# Editing a minibinder against a HicB-like antitoxin

A lone tryptophan, set in a helix beside a group of strands and loops, is the landmark of this binding site. The target is a HicB-like antitoxin domain-containing protein from Cyanobacteriota, and a 68-residue minibinder meets it with two helices. All structures here are modeled, so every effect on binding is a prediction, not a measurement.

Target sequence: MQNIKTKRESLDYYLNLPYPITLYPEPEGGYVAEIKDLSGCLTQGETIEEIMENIADAKRLWIETAYELGDEIPLPSTVSK

Starting binder: MKNKLSAREIVAEYNEYIQAIKDALIEKILEEDDDDDEEIEEKLLLAKRFVFRQQIIRSEDIREILEQ

Modelled complex:
């Protein structure tokens, strides 16, 4: 019935979902991080502290953007079992 | 020495590329002062959608690199 943004969960609902983060250590130091369920949500950083902050910011920006646009926000595809 | 960009450098360039597109589109929209508020808001929304789509499309190339 409602296939677009007329009846969606709140922004906070998505921001609190447990999206898995994939880290890629670099041989010369630093990391790339991505959230595979959120295409285009990727960043890089020098330290673990930096990359975790950067990927959290990238996640927030990605979800806020999709929410504002009324685009589908994928649920986390990976669930522990 | 610079034969190959690291994955970090590639991701940094990707983020800079996306931001540059966003900045250019916003600047162009704001230069058109003849538009009313509704037209400006719609153009900004369309620009945001375009940039978001470019972000997703470009990221597919980067994902291929990361998974090598």
């Amino acid at each position: 019935m409602q296939n677009i943004k007329t009846k969606r969960e709140s922004l906070d609902y998505y921001l609190n979902l447990p999206y898995p983060i994939t880290l890629y250590p670099e041989p010369e130091g630093g990391y790339v991080a991505e959230i595979k369920d959120l295409s285009g949500c990727l960043t890089q950083g020098e330290t673990i502290e930096e990359i975790m902050e950067n990927i959290a910011d990238a996640k927030r920006l990605w979800i806020e953007t999709a929410y504002e646009l009324g685009d589908e926000i994928p649920l986390p595809s990976t669930v522990s079992k | 020495m610079k034969n190959k960009l690291s994955a970090r450098e590639i991701v940094a360039e990707y983020n800079e590329y996306i931001q540059a597109i966003k900045d250019a589109l916003i600047e162009k929209i704001l230069e058109e002062d003849d538009d009313d508020d509704e037209e400006i808001e719609e153009k900004l929304l369309l620009a945001k959608r375009f940039v978001f789509r470019q972000q997703i499309i470009r990221s597919e190339d980067i994902r291929e690199i990361l998974e090598q």

Each trial makes an edit to the incumbent, the best binder so far.

## Trial 1: F52L

Problem: F52, in the binder's second helix, rests against target W62, T65, A66 and L69. What does F52L do?

Solution: Predicted affinity is lower, and the starting design stays. Leucine reaches only W62, probably because it is too small to cover this largely nonpolar patch.

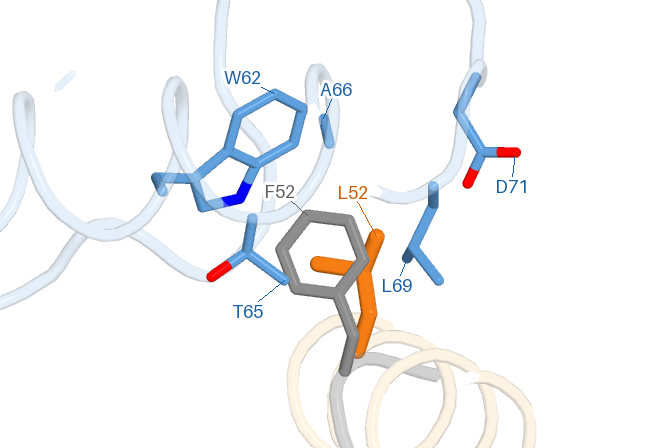
F52L, with the old side chain gray, the new one orange, and target W62, T65, A66, L69 and D71 blue. The close-ups each come from a single predicted structure, whose polar contacts are dashed; only those that persist from model to model count as bonds in the text.

## Trial 2: V11P

Problem: In the binder's first helix, V11 nestles among target V32, L42, T43 and Q44. How does V11P fare?

Solution: Predicted affinity is far lower, so valine stays. The variant cannot be placed reliably on the target. Proline lacks a backbone amide hydrogen and likely disrupts the helix.

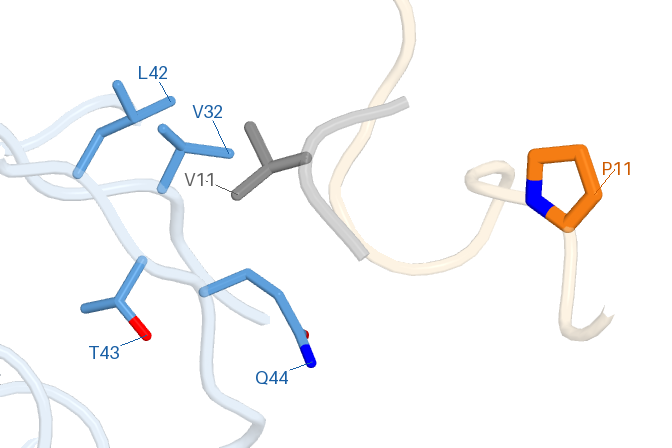
V11P, laid onto the earlier design's pose, with target V32, L42, T43 and Q44.

## Trial 3: N15D

Problem: Binder N15, in the first helix, grazes target L42 and T43. What follows from N15D?

Solution: The edit lowers predicted affinity and is dropped. Aspartate finds no lasting contact, and binder Y14 and Q55 lose their hydrogen bonds to the target's G40 backbone. A negative charge may sit poorly near backbone carbonyls.

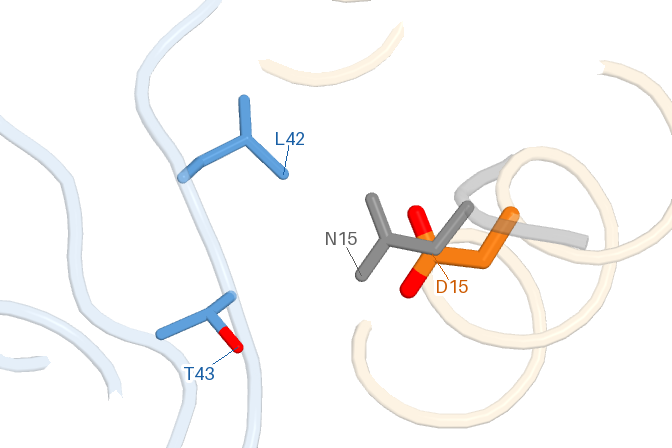
N15D beside target L42 and T43.

## Trial 4: A12R

Problem: A12, in the binder's first helix, only brushes target Q44. What does A12R change?

Solution: Predicted affinity is higher, and this variant becomes the incumbent. Arginine lies against Q44, its length apparently closing a gap that alanine leaves open.

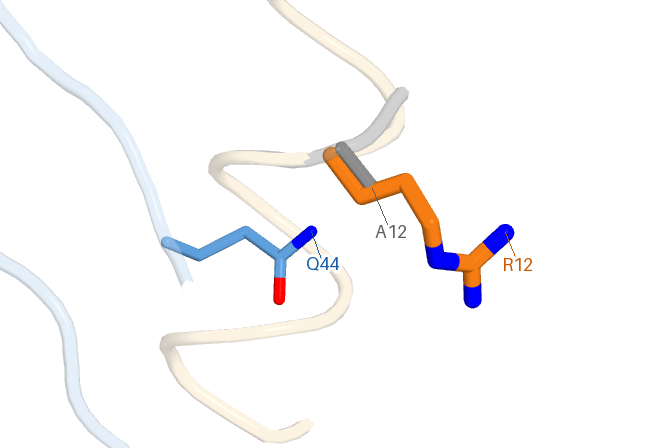
A12R beside target Q44.

## Trial 5: I62W

Problem: Binder I62, in the second helix, leans on L42 in a target strand. How does I62W compare?

Solution: The incumbent stays, as predicted affinity is far lower. Tryptophan makes no stable contact, and the hydrogen bonds from binder Y14 and R63 to the backbone of target G40 and K36 disappear. Its bulk probably disturbs the surrounding fit.

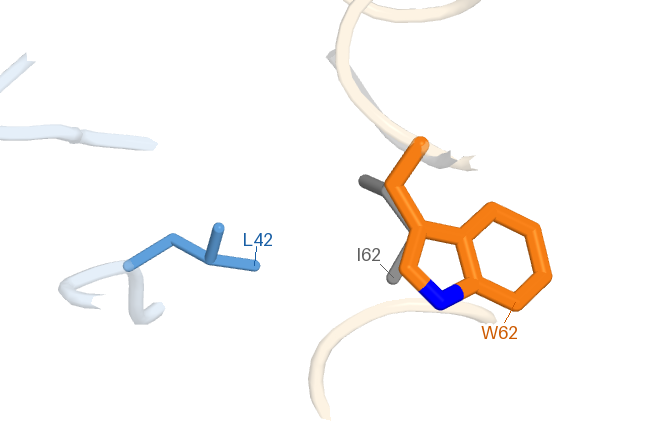
I62W beside target L42.

## Trial 6: F52L

Problem: With R12 now in the binder, its F52 still covers target W62, T65, A66 and L69. What does F52L do here?

Solution: Predicted affinity is far lower, and phenylalanine remains. Leucine keeps W62 and A66 but loses T65 and L69, again suggesting that this patch needs the ring's breadth.

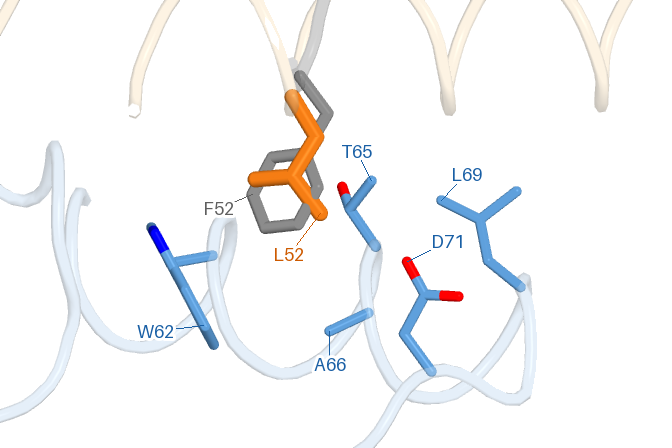
F52L with target W62, T65, A66, L69 and D71.

## Trial 7: I62A

Problem: I62A leaves just a methyl group where the binder's isoleucine meets target L42. What is the effect?

Solution: Lower predicted affinity rules the edit out. Alanine scarcely reaches L42, while binder A7 loses its hydrogen bond to target E26 and binder L66 leaves target Y24. Together with I62W, this suggests that a medium-sized side chain fits best.

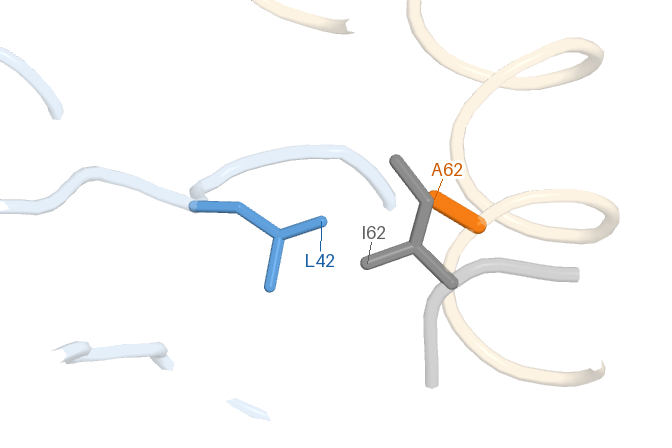
I62A beside target L42.

## Trial 8: R63H

Problem: R63, in the binder's second helix, forms a salt bridge with target E34, and touches target K36 while hydrogen-bonding to its backbone. How does R63H fare?

Solution: Predicted affinity is about the same, and the incumbent stands. Histidine retains only a glancing contact with E34. Arginine's polar bonds may yield little net gain because water competes for them.

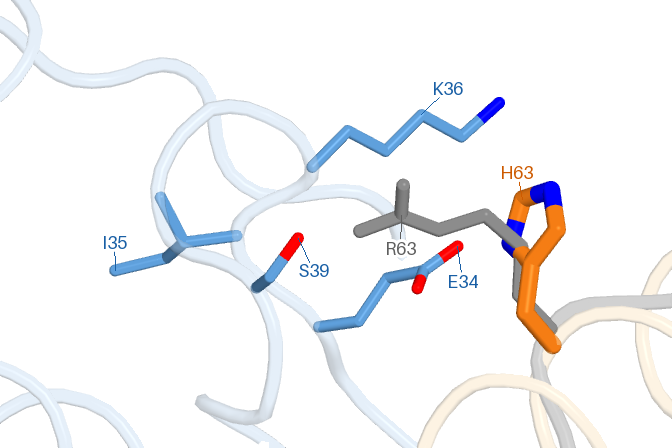
R63H with target E34, I35, K36 and S39.

## Trial 9: L66G

Problem: Near the end of the binder's second helix, L66 sits against target Y24 and V32. What happens with L66G?

Solution: Predicted affinity falls far lower, so leucine stays. Glycine holds no steady contact, and binder R63 loses its bond to the target's K36 backbone. The edit likely both uncovers a nonpolar patch and loosens the helix.

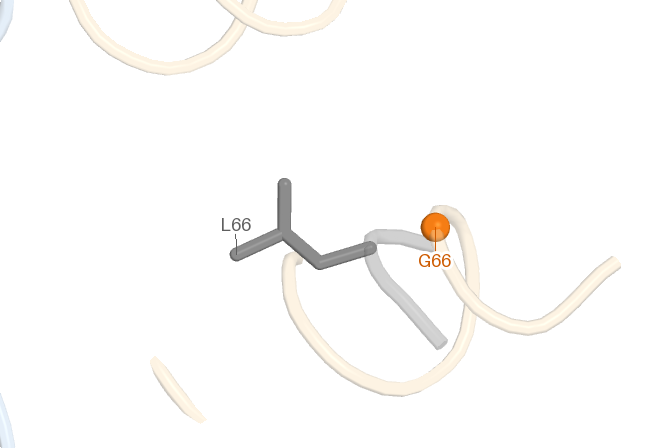
L66G, with the old binder laid onto the new pose and no target residue near enough to draw.

## Trial 10: K48D

Problem: Binder K48, in the second helix, lies along target T65 and L69 and forms a salt bridge with E68. What does K48D do?

Solution: The variant has lower predicted affinity and is set aside. Aspartate merely skims L69, and the salt bridge is gone. A short, negative side chain seems ill suited to the acidic end of this target helix.

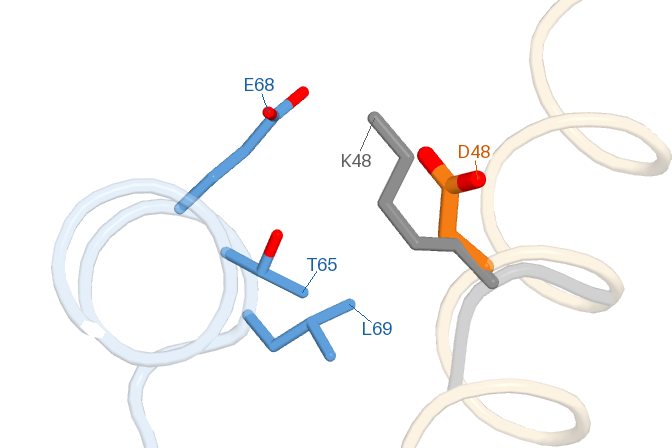
K48D with target T65, E68 and L69.

## Trial 11: S59R

Problem: S59, in the binder's second helix, hydrogen-bonds to the backbone of G40 in a target loop. How does S59R compare?

Solution: Predicted affinity is far lower, and the edit is discarded. Arginine bonds to target S39 and presses on S39 and G40, but binder Y14 and R63 lose their bonds to the target backbone. It probably crowds the loop.

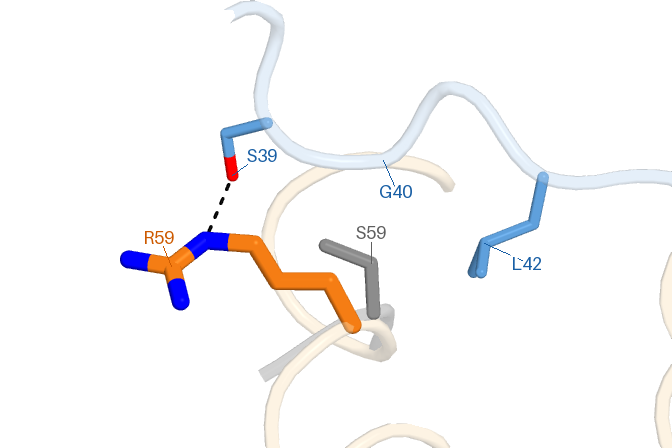
S59R with target S39, G40 and L42.

## Trial 12: V11E

Problem: V11E places a carboxylate where the binder's valine meets target V32, L42, T43 and Q44. What results?

Solution: Valine stays, because predicted affinity is far lower. Glutamate keeps only L42 and T43, and binder R12 and Y14 lose their contacts, although binder R58 gains bonds to the target backbone. Burying a charge against nonpolar side chains is the likely cost.

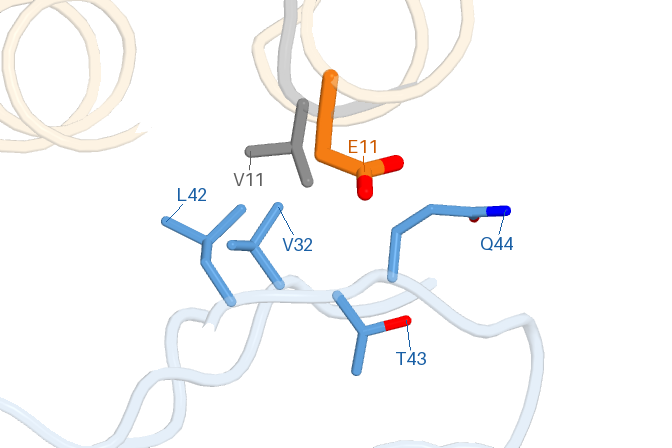
V11E with target V32, L42, T43 and Q44.

## Trial 13: L66F

Problem: Binder L66 contacts target Y24 and V32. What does the aromatic edit L66F bring?

Solution: Predicted affinity is lower, leaving the incumbent in place. The ring keeps both contacts and adds target L42, but binder R63 loses its bond to the target's K36 backbone. The extra bulk may shift the helix, and with L66G this points to a preference for leucine's size.

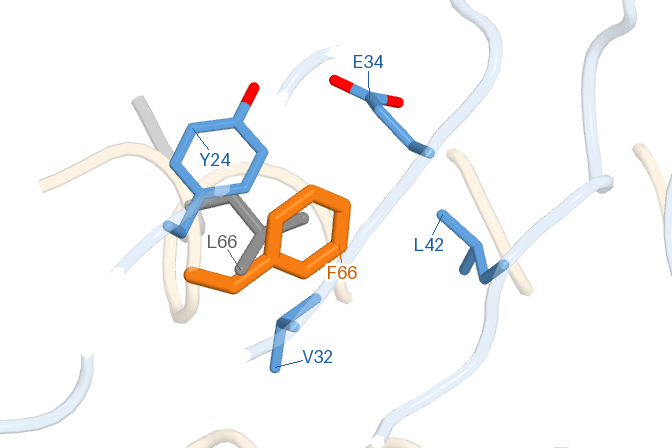
L66F with target Y24, V32, E34 and L42.

## Trial 14: S59G

Problem: Binder S59 hydrogen-bonds to the target's G40 backbone. What happens when S59G removes its side chain?

Solution: Predicted affinity is higher, and S59G joins A12R in the incumbent. Glycine gives up the bond and only lightly touches target G40 and L42, so contacts do not explain the gain. Read alongside S59R, it suggests that room matters more here than a hydrogen bond.

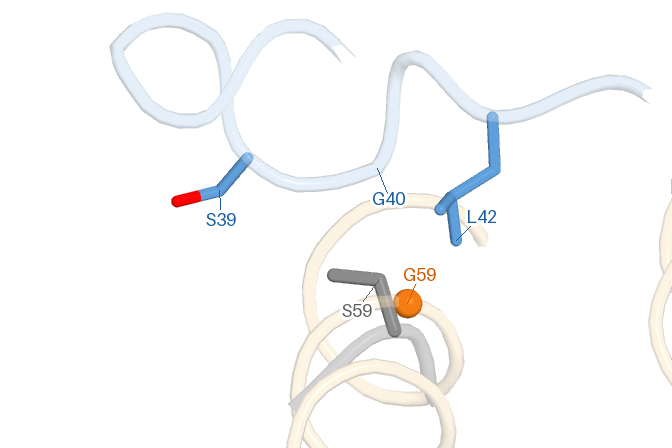
S59G with target S39, G40 and L42.

## Trial 15: A7H

Problem: A7, opening the binder's first helix, hydrogen-bonds through its backbone to target E26. How does A7H fare?

Solution: Predicted affinity is essentially unchanged, and alanine stays. Histidine rests against E26 in place of the hydrogen bond, perhaps an even trade.

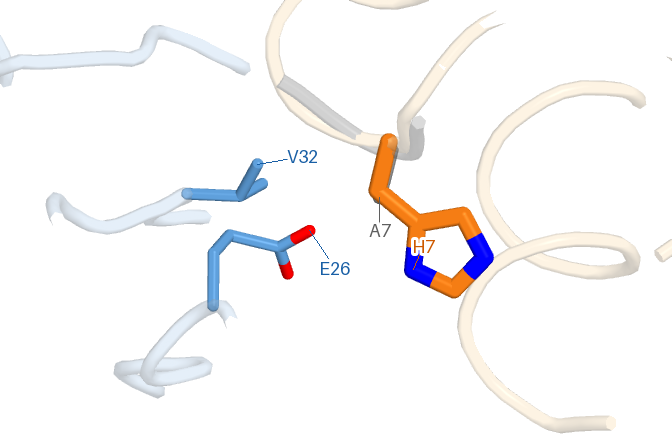
A7H with target E26 and V32.

## Trial 16: S6T

Problem: Binder S6, in the loop before the first helix, grazes target E26. What does S6T do?

Solution: The edit leaves predicted affinity about level and is not kept. Threonine touches E26 just as faintly, so its added methyl group probably lies outside the interface.

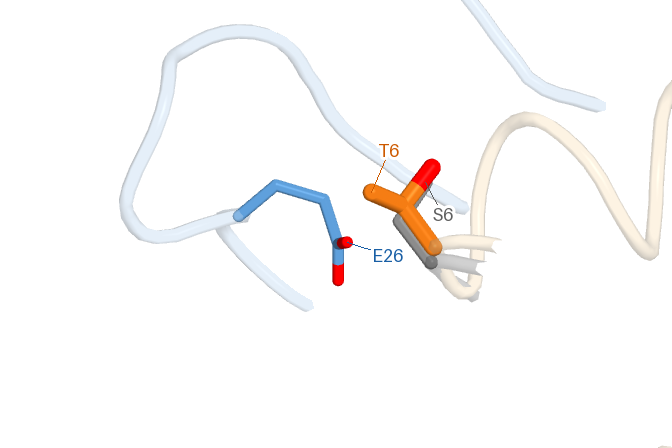
S6T beside target E26.

## Trial 17: R63H

Problem: In the binder carrying G59, R63 still pairs with target E34 and both touches and bonds to target K36. What does R63H do now?

Solution: Again predicted affinity is about the same, and arginine stays. Histidine hydrogen-bonds to E34 and touches K36, while binder E67 gains a bond to target Y24. This position appears to tolerate different polar arrangements.

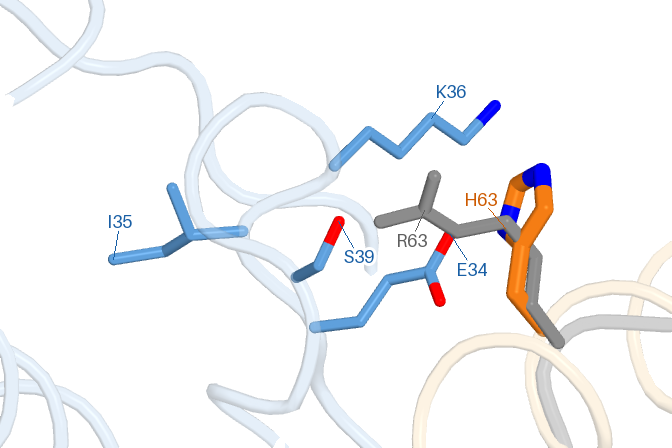
R63H with target E34, I35, K36 and S39.

## Trial 18: Y14W

Problem: Y14, in the binder's first helix, rests on target L42 and hydrogen-bonds to the target's G40 backbone. How does Y14W compare?

Solution: Far lower predicted affinity keeps tyrosine in place. Tryptophan contacts G40 and L42 but makes no hydrogen bond to them. Tyrosine probably suits the site by offering both a ring and a well-placed hydroxyl.

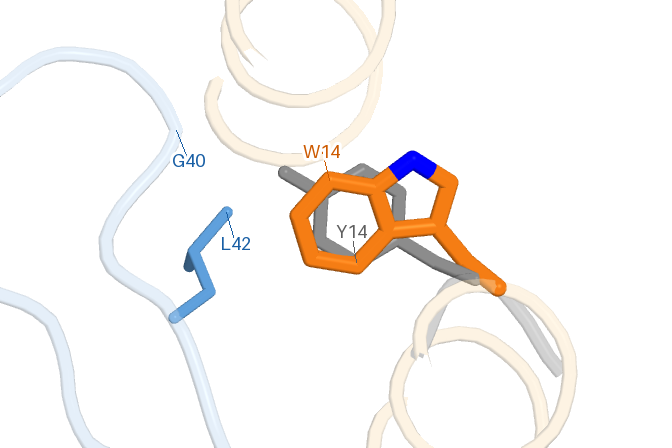
Y14W with target G40 and L42.

## Trial 19: R49V

Problem: Binder R49, in the second helix, touches target L69, bonds to its backbone and forms a salt bridge with target D71. What follows from R49V?

Solution: Predicted affinity is lower, and the incumbent holds. Valine still meets L69 but loses both polar links, which likely accounts for the drop.

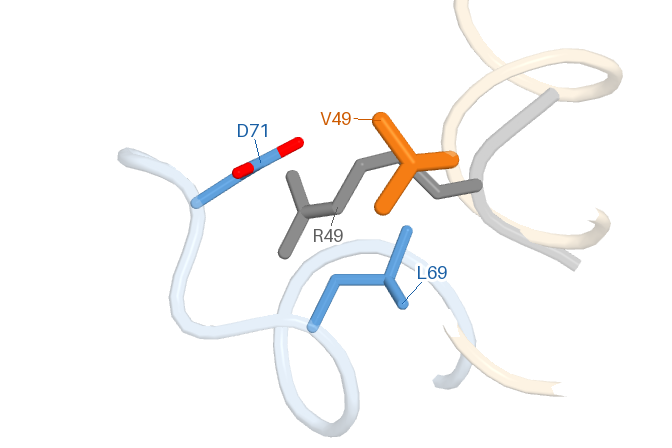
R49V with target L69 and D71.

## What this target wants from a binder

The best design carries A12R and S59G, and its predicted affinity is higher than that of the start.

Final binder: MKNKLSAREIVREYNEYIQAIKDALIEKILEEDDDDDEEIEEKLLLAKRFVFRQQIIRGEDIREILEQ

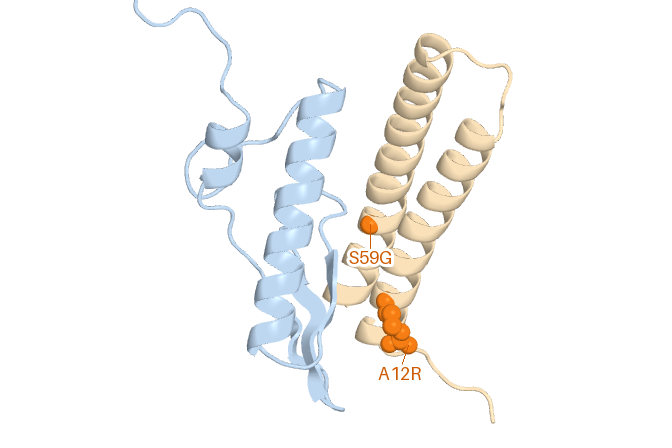
The final complex, with the target pale blue, the binder pale orange, and the edits A12R and S59G as orange spheres.

The predictions favor nonpolar binder side chains matched in size to their sites: broad F52 against the target helix around W62, and V11, I62 and L66 against the target strands. Around the target's G40 loop, they favor the hydroxyl of binder Y14, neutral N15 over aspartate, and glycine at binder position 59.

Long, positive side chains are favored at binder positions 48 and 49, facing target E68 and D71, and arginine at position 12 adds contact with target Q44. Binder positions 6, 7 and 63 tolerate the edits tried. Binder R8 makes extensive modeled contacts, but no trial tests it.

The predictions argue against acidic residues at binder positions 11, 15 and 48, proline at 11, extra bulk at 14, 59, 62 and 66, and smaller side chains at 49, 52, 62 and 66.